User: How does a nanobody grip a largely helical surface where greasy side chains sit among charged ones? The target is a bacterial DUF433 domain-containing protein.

Target sequence: MGEAIANLEHKYVTVGKDREAFIRGTRVKVKNLIIHYKSGMPIEEILEGFPNIAPAQLFDALSYYHDNQQEIEASIRRDDLKEIKKEFKLELQLDGTLKRR

Starting nanobody: EVQLVESGGGLVQAGGSLGLSCSASGLIASRAIFGWYRQAPGKQREFVARINPLGGTKYADTVKGRFTISRDNAKNTVYLQMNSLKPEDTAVYYCSSLYFGRVEYWGQGTLVTVSS

Predicted starting complex, target first:
């Protein structure tokens, strides 16, 4: 009963063993929707880019994000760091320089 | 530090074509919305085109059918192909990005001059 009640707060979102949240019944990660939302993409454009996601599912993912904001943003930052490390290695090898801050 | 650097501007005859490039550094291109804006002397900066990370594009009515925005995420580069150019397209063209946290970045611009 308690676990079913907790799941009903975000009925379109399911969480796997690795704490990754997905849209229930799909392979779409909540954080992938959130990345676009936080980049400023209009809701309509997000839906166009994920044609198997209905508006109710997207808004539930946004609600889930705001309930779990610190965790989801930390996961996105970890993914960003991995991608930045790959880009630095490629740029170093091709031209011998690093992107600077 | 994020940097956007435009290139490809120059002088072109009306009816001609010109391709602009924008090289981005310090960001993950696959997570940015990129745009092109332009500013003619004495006028307000105006929207030209944008491309989102999912491939969706938007264009100003004045350039639809003539301009094409595209991106190459592996090269961190955004392009603006401008065809059927008119004297009214003369402007400084700016590359922009909107990135995670809704942070805006701007390039320094590249001048396009279309002569009649």
């Amino acid at each position: 009963m308690g676990e079913a009640i907790a799941n009903l707060e975000h009925k379109y979102v399911t969480v796997g063993k690795d704490r990754e949240a997905f849209i229930r019944g799909t392979r779409v990660k909540v954080k992938n929707l959130i990345i676009h939302y936080k980049s400023g993409m209009p809701i309509e454009e997000i839906l166009e880019g994920f044609p198997n996601i209905a508006p109710a599912q997207l808004f539930d993912a946004l609600s889930y994000y705001h309930d779990n904001q610190q965790e989801i943003e930390a996961s996105i930052r970890r993914d960003d760091l991995k991608e930045i490390k790959k880009e630095f290695k490629l740029e170093l090898q091709l031209d011998g320089t690093l992107k600077r801050r | 530090e994020v940097q956007l650097v435009e290139s490809g501007g120059g002088l072109v005859q009306a009816g001609g074509s010109l391709g602009l490039s924008c090289s981005a550094s310090g960001l993950i291109a696959s997570r940015a919305i990129f745009g092109w804006y332009r500013q003619a002397p004495g006028k307000q900066r105006e929207f030209v085109a944008r491309i989102n990370p999912l491939g969706g594009t938007k264009y100003a009515d004045t350039v639809k059918g003539r301009f094409t925005i595209s991106r190459d995420n592996a090269k961190n580069t955004v392009y603006l192909q401008m065809n059927s150019l008119k004297p009214e397209d003369t402007a400084v063209y700016y590359c922009s990005s909107l990135y995670f946290g809704r942070v805006e970045y701007w390039g320094q611009g590249t001048l396009v001059t279309v002569s009649s």

Reply: It has to cover the nonpolar groups while leaving the charges with water or a polar partner. All structures and binding effects discussed here are predicted rather than measured. Numbering is sequential along each chain, with no antibody scheme, and residues belong to the nanobody unless marked as the target's.

Initially, Arg31 in CDR1 forms a salt bridge with target Asp80. CDR2 covers target His36 and Met41 and pairs Arg50 with target Glu45, while the CDR3 backbone hydrogen-bonds to that of target Lys38.

User: Does the first round's variant, with Leu27Ile, Ile28Val, Ile33Ser and Phe100Leu, bind less or more avidly than the start?

Reply: Less avidly, by prediction. Leu27 only grazes target Glu87, but Ile28 rests against target Asp80 and Glu83, Ile33 against target Met41, and Phe100 against target Lys38 and Ile76. The variant has no reliable pose. Shrinking three packing side chains may loosen the fit, though no single substitution can be blamed.

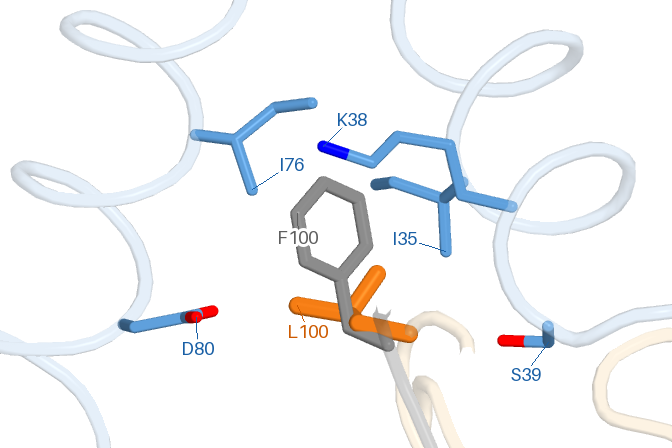
Phe100Leu near target Lys38 and Ile76, with the old side chain gray, the new one orange and target residues blue. The close-ups each come from a single predicted structure, whose polar contacts are dashed; the text follows the consensus of the predictions, so the two can differ.

User: Does Pro53His compromise recognition of the target?

Reply: Yes, predicted recognition is severely compromised. Pro53 in CDR2 nestles against target His36 and Met41, and the histidine variant cannot be placed confidently. Proline's compact, rigid ring probably suits this spot.

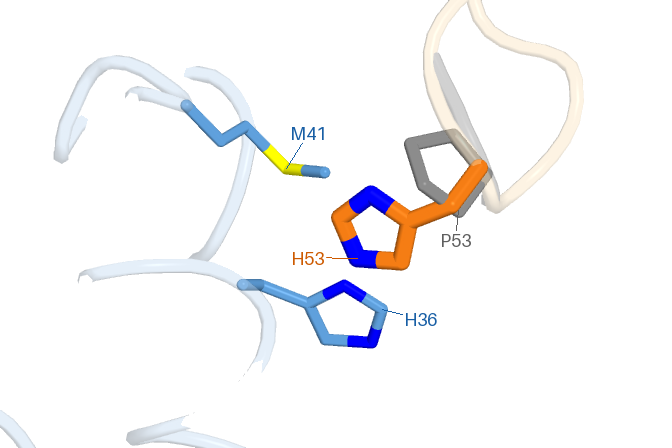
Pro53His, laid onto the earlier pose, beside target His36 and Met41.

User: Would you expect Tyr99Phe to destabilise the complex?

Reply: Yes, it is likely destabilised. Tyr99 in CDR3 only brushes target Lys38 and Ser39, and the variant's pose is uncertain. The hydroxyl seems to matter, although these contacts do not show why.

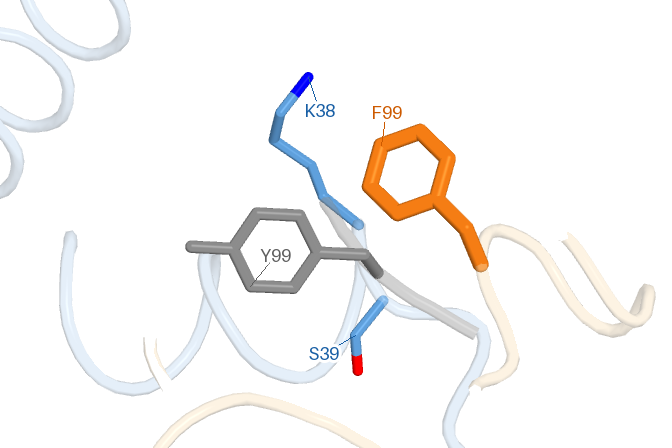
Tyr99Phe beside target Lys38 and Ser39.

User: In terms of binding, is Ala29Phe an improvement or a regression?

Reply: A predicted improvement, and it becomes the running best. Neither side chain at this CDR1 position touches the target steadily, so contacts do not explain the gain. An effect on loop shape is possible.

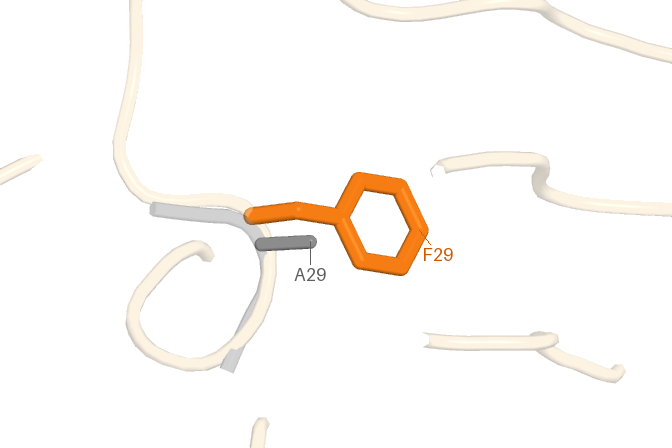
Ala29Phe, with no target residue close enough to draw.

User: Does the Asn52Lys variant bind less or more avidly than the running best?

Reply: Far less avidly, as modelled. Asn52 in CDR2 lies against target Met41 and hydrogen-bonds to target Glu45, whereas lysine yields no dependable pose. Its charge complements glutamate, but it is probably too long to reproduce that geometry.

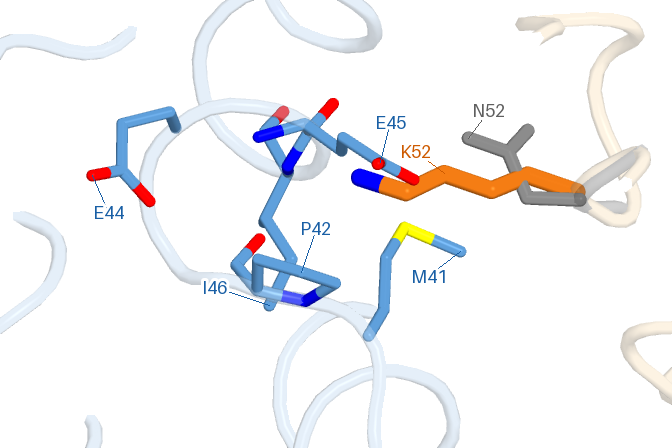
Asn52Lys, laid onto the earlier pose, near target Met41 and Glu45.

User: Do Arg31Lys, Phe34Met, Leu54Phe and Gly101Gln together compromise recognition?

Reply: No, predicted recognition improves, and all four are carried forward. Lys31 stays against target Ile35 but lacks arginine's salt bridge to target Asp80, while Tyr99 now contacts both and hydrogen-bonds to the aspartate. Position 34 still makes no steady contact. Phe54 offers a broader face to the patch leucine covered: target His36, Met41, Gly49 and Phe50. Gln101 keeps the backbone bond to target Lys38 and adds a hydrogen bond to target Glu73.

Elsewhere, Ile33 gains contact with target Ser39, while Lys58, Leu98 and Arg102 lose contacts with target Glu45, Gly40 and Tyr37, respectively. The credit cannot be assigned to one substitution.

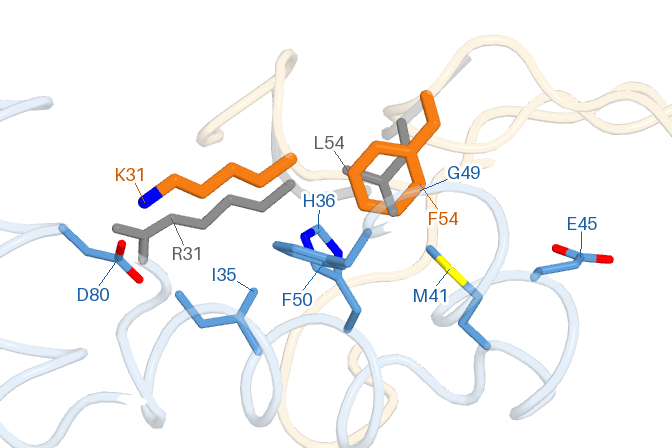
Leu54Phe and Arg31Lys, with target Ile35, His36, Met41, Phe50 and Asp80.

User: Would you expect Ile33Tyr, Arg50Leu, Phe54Glu and Leu98Ala to destabilise the complex?

Reply: Yes, it is likely much less stable, and no convincing pose emerges. The substitutions remove Arg50's salt bridge to target Glu45, put a charge where Phe54 covers target Met41 and Phe50, and resize Ile33 and Leu98, both touching target Ser39. Any of these could contribute.

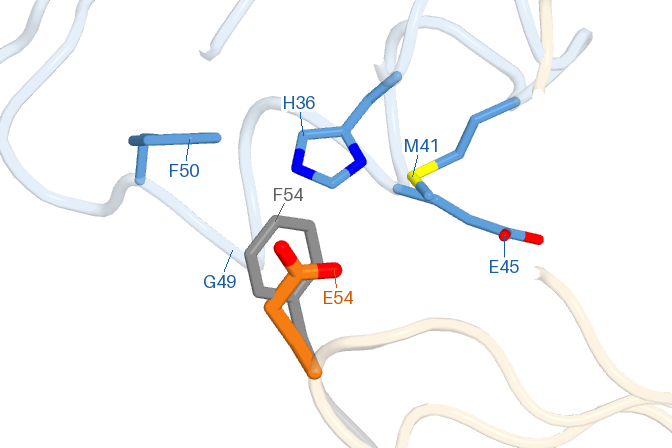
Phe54Glu, laid onto the earlier pose, near target His36, Met41, Glu45 and Phe50.

User: Is combining Ile28Lys, Ile33Val, Tyr99Met and Phe100Tyr an improvement or a regression?

Reply: A large regression in predicted binding, with no trustworthy pose. All four original residues touch the target: Ile28 at target Asp80, Glu83 and Ile84, Ile33 at target Ser39 and Met41, and the CDR3 pair around target Ile35 and Ile76. Methionine cannot replace Tyr99's hydroxyl, but this round isolates no cause.

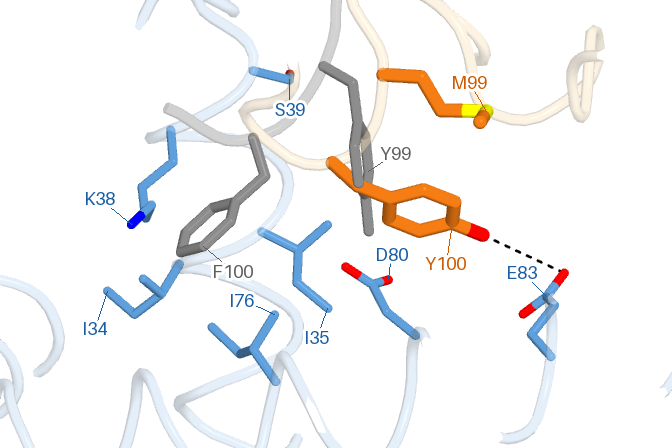
Phe100Tyr and Tyr99Met near target Ile35, Lys38, Ile76 and Asp80.

User: Does the Ala32Ser variant bind less or more avidly?

Reply: More avidly, by prediction, so Ser32 joins the running best. This CDR1 position has no steady target contact before or after, and Ile33 and Leu98 actually lose their packing against target Ser39. The contacts leave the gain unexplained.

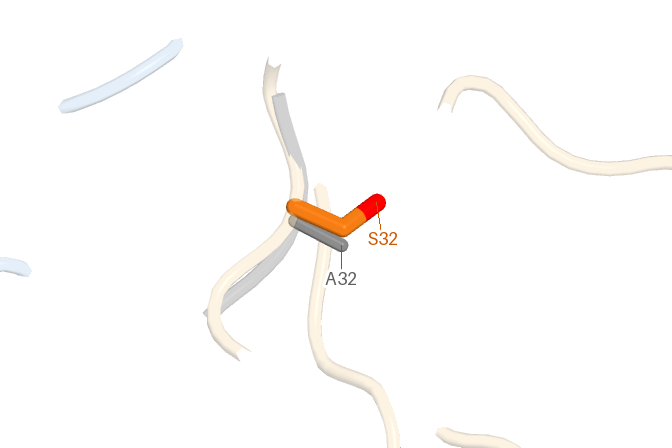
Ala32Ser, with no target residue near enough to show.

User: Does Phe100Arg compromise recognition?

Reply: Yes, modelled recognition suffers greatly. Phe100 lies against target Ile35, Lys38, Glu73 and Ile76, its backbone hydrogen-bonded to target Ser39. Arginine gives no reliable pose. Despite the nearby glutamate, a flexible cation probably replaces the ring poorly among isoleucines and a lysine.

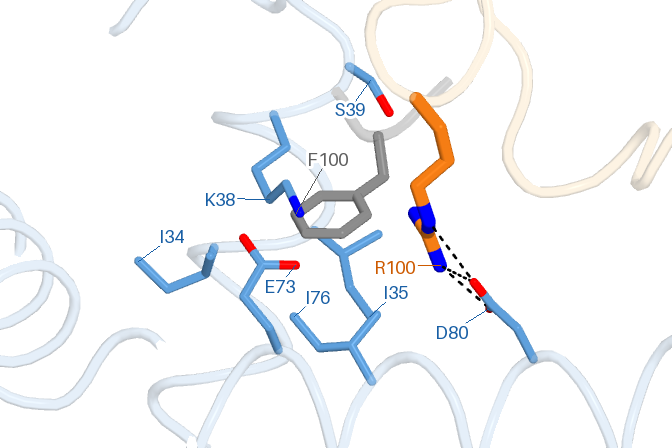
Phe100Arg among target Ile35, Lys38, Glu73 and Ile76.

User: Would you expect Gly26Asp to destabilise the complex?

Reply: Yes, it is likely strongly destabilised. Gly26 in CDR1 skims target Ile84 and Glu87, while aspartate makes no steady contact. Lys31 gains a salt bridge to target Asp80 and Ile33 regains target Ser39, without compensating. Repulsion from this acidic stretch, or loss of glycine's flexibility, may be responsible.

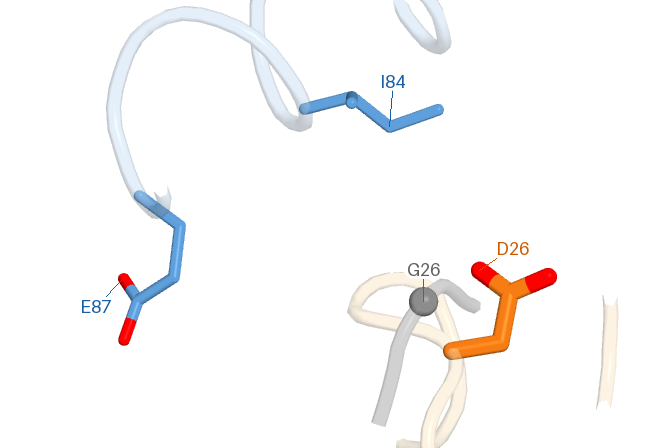
Gly26Asp near target Ile84 and Glu87.

User: Are Lys31Arg, Ile33Arg, Asn52Asp and Gln101Phe together an improvement or a regression?

Reply: A large regression in computed binding, leaving the pose uncertain. Lys31 touches the target only lightly, but Ile33Arg puts a charge by target Met41, Asn52Asp sets an acid by target Glu45, and Gln101Phe removes the amide that bonds to target Glu73. Each is a plausible cause.

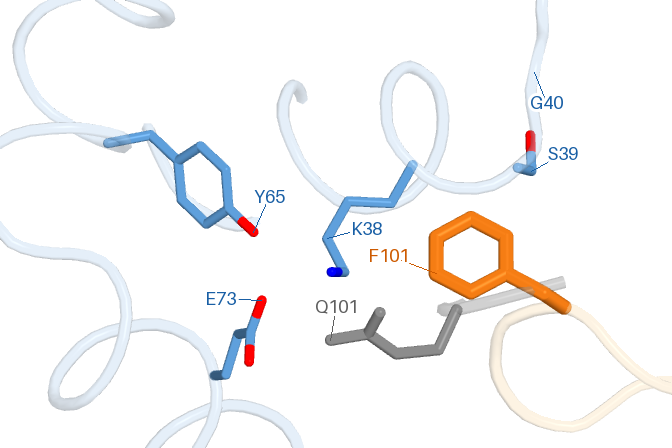
Gln101Phe near target Lys38, Tyr65 and Glu73.

User: Does the Pro53Leu variant bind less or more avidly?

Reply: Far less avidly, the predictions suggest. Proline's fit against target His36 and Met41 gives way to an unresolved pose. Since leucine and histidine both fare badly, proline's shape or backbone restraint probably matters beyond simple greasiness.

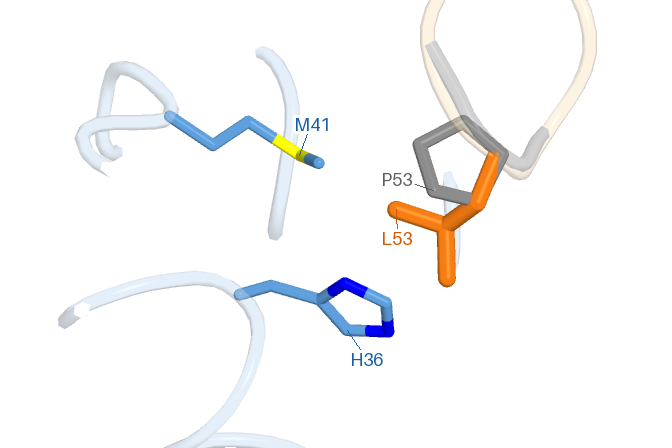
Pro53Leu, laid onto the earlier pose, beside target His36 and Met41.

User: Does Phe100Tyr alone compromise recognition?

Reply: No, predicted recognition is essentially unaffected, and the running best keeps Phe100. Tyrosine retains target Ile35, Lys38 and Ile76 and the backbone bond to target Ser39. Its packing against target Glu73 lapses, as does Ile28's against target Ile84. Keeping the aromatic ring appears sufficient.

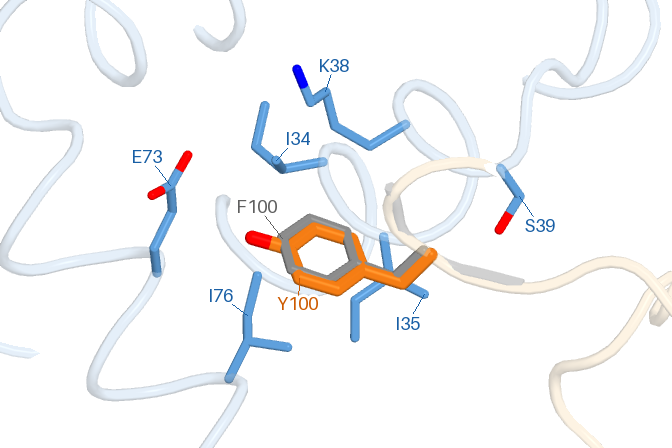
Phe100Tyr among target Ile35, Lys38, Ser39 and Ile76.

User: Would you expect Phe54Val to destabilise the complex?

Reply: Yes, likely by a wide margin. Phe54 spans target His36, Met41, Gly49 and Phe50, and the valine variant cannot be placed reliably. Leucine also reaches these residues, so valine is probably too short.

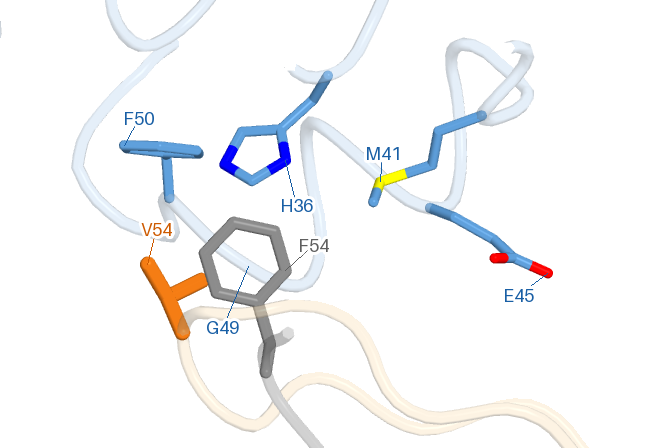
Phe54Val facing target His36, Met41, Gly49 and Phe50.

User: Is combining Asn52Tyr, Pro53Asn, Leu98Thr and Tyr99Asp an improvement or a regression?

Reply: A large predicted regression, without a credible pose. Leu98 merely brushes target Ser39, but Asn52 and Pro53 both rest on target Met41, and Tyr99Asp replaces a hydrogen-bond partner of target Asp80 with a like charge. Their effects cannot be separated.

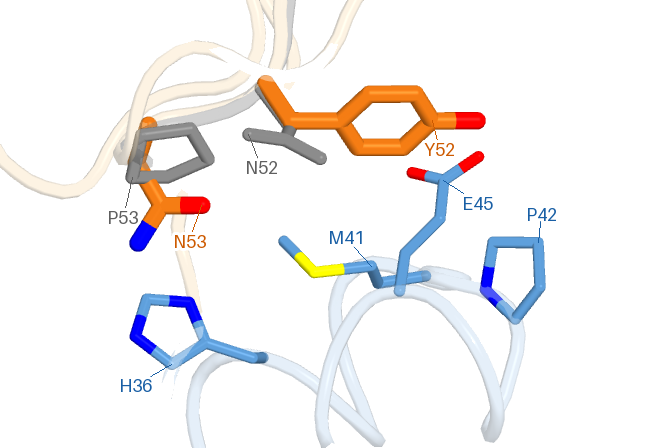
Asn52Tyr and Pro53Asn, laid onto the earlier pose, near target His36, Met41 and Glu45.

User: Does the Tyr99Gly variant bind less or more avidly?

Reply: Far less avidly, as computed. Tyrosine's packing against target Ile35 and Asp80 disappears with its hydrogen bond, and glycine only grazes target Lys38 and Ser39. Phe100 also loses its backbone bond to target Ser39, perhaps because the loop slackens. A new salt bridge from Lys31 to target Asp80 does not make up the loss.

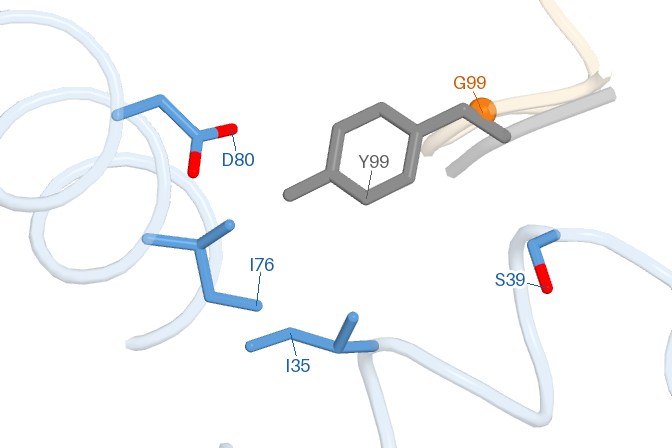
Tyr99Gly near target Ile35, Ser39 and Asp80.

User: Does Ile33Val alone compromise recognition?

Reply: Yes, predicted recognition falls sharply. Ile33 leans on target Met41, and valine yields no dependable pose. Only one carbon is removed, which suggests that this contact needs isoleucine's full reach.

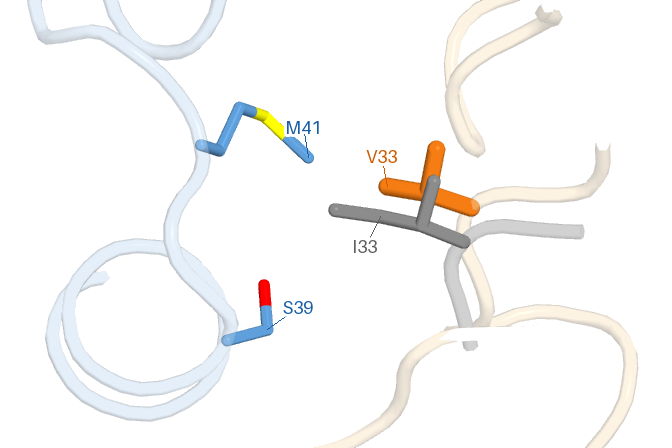
Ile33Val beside target Ser39 and Met41.

User: Would you expect Phe100Leu alone to destabilise the complex?

Reply: Yes, it is likely greatly destabilised. Leucine keeps target Ile35 and Lys38 and the backbone bond to target Ser39, but loses target Glu73 and Ile76. Gln101 settles against target Lys38 and gives up its bond to target Glu73, while Arg102 loses its backbone bond to target Lys38. An aromatic ring probably both reaches target Ile76 and positions the neighbouring loop.

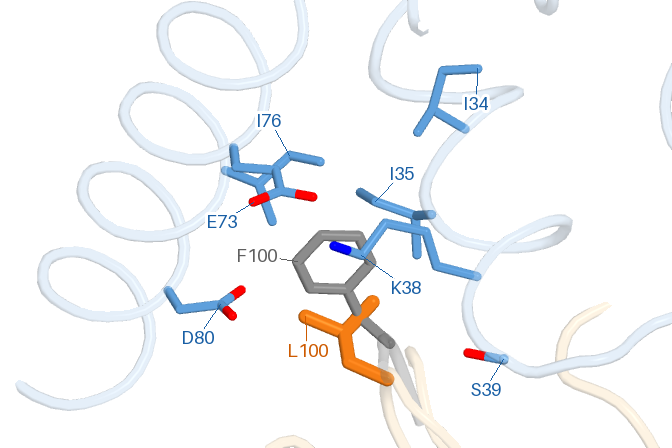
Phe100Leu among target Ile35, Lys38, Glu73 and Ile76.

User: Which design comes out best overall?

Reply: The one carrying Ala29Phe, Arg31Lys, Ala32Ser, Phe34Met, Leu54Phe and Gly101Gln. It is predicted to bind far better than the start, with a confidently modelled interface.

Final nanobody: EVQLVESGGGLVQAGGSLGLSCSASGLIFSKSIMGWYRQAPGKQREFVARINPFGGTKYADTVKGRFTISRDNAKNTVYLQMNSLKPEDTAVYYCSSLYFQRVEYWGQGTLVTVSS

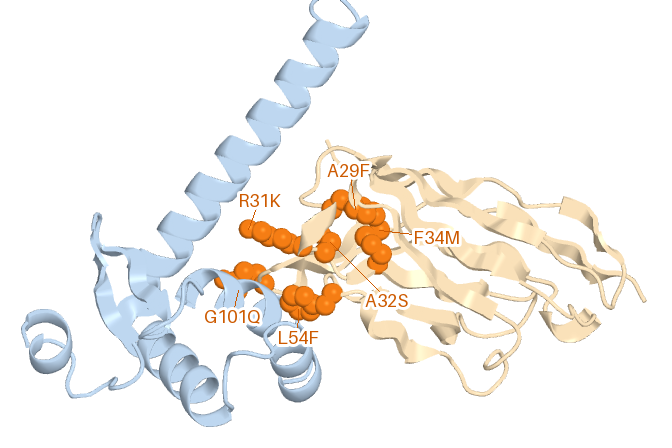
The whole final complex, with the target pale blue, the nanobody pale orange and side chains that differ from the start as orange spheres.

User: What does this target want from a binder?

Reply: Around target Met41, the predictions favor close nonpolar packing from isoleucine at 33, proline at 53 and a large hydrophobe at 54, with Arg50 and Asn52 meeting target Glu45. In CDR3, they favor tyrosine at 99 for target Ile35 and Asp80, and phenylalanine or tyrosine at 100 to reach target Ile76. Gln101 and Arg102 hold the backbone of target Lys38, Gln101 also bonds to target Glu73, and Ile28 extends the packing to target Ile84, though none of these three is tested alone. Phe29 and Ser32 are favored without steady contacts.

The predictions argue against shortening the packing side chains, replacing Pro53, removing Tyr99's hydroxyl or putting aspartate at 26. They also discourage lysine at 52 and arginine at 100: even beside the target's acids, fit appears to count for more than an opposite charge.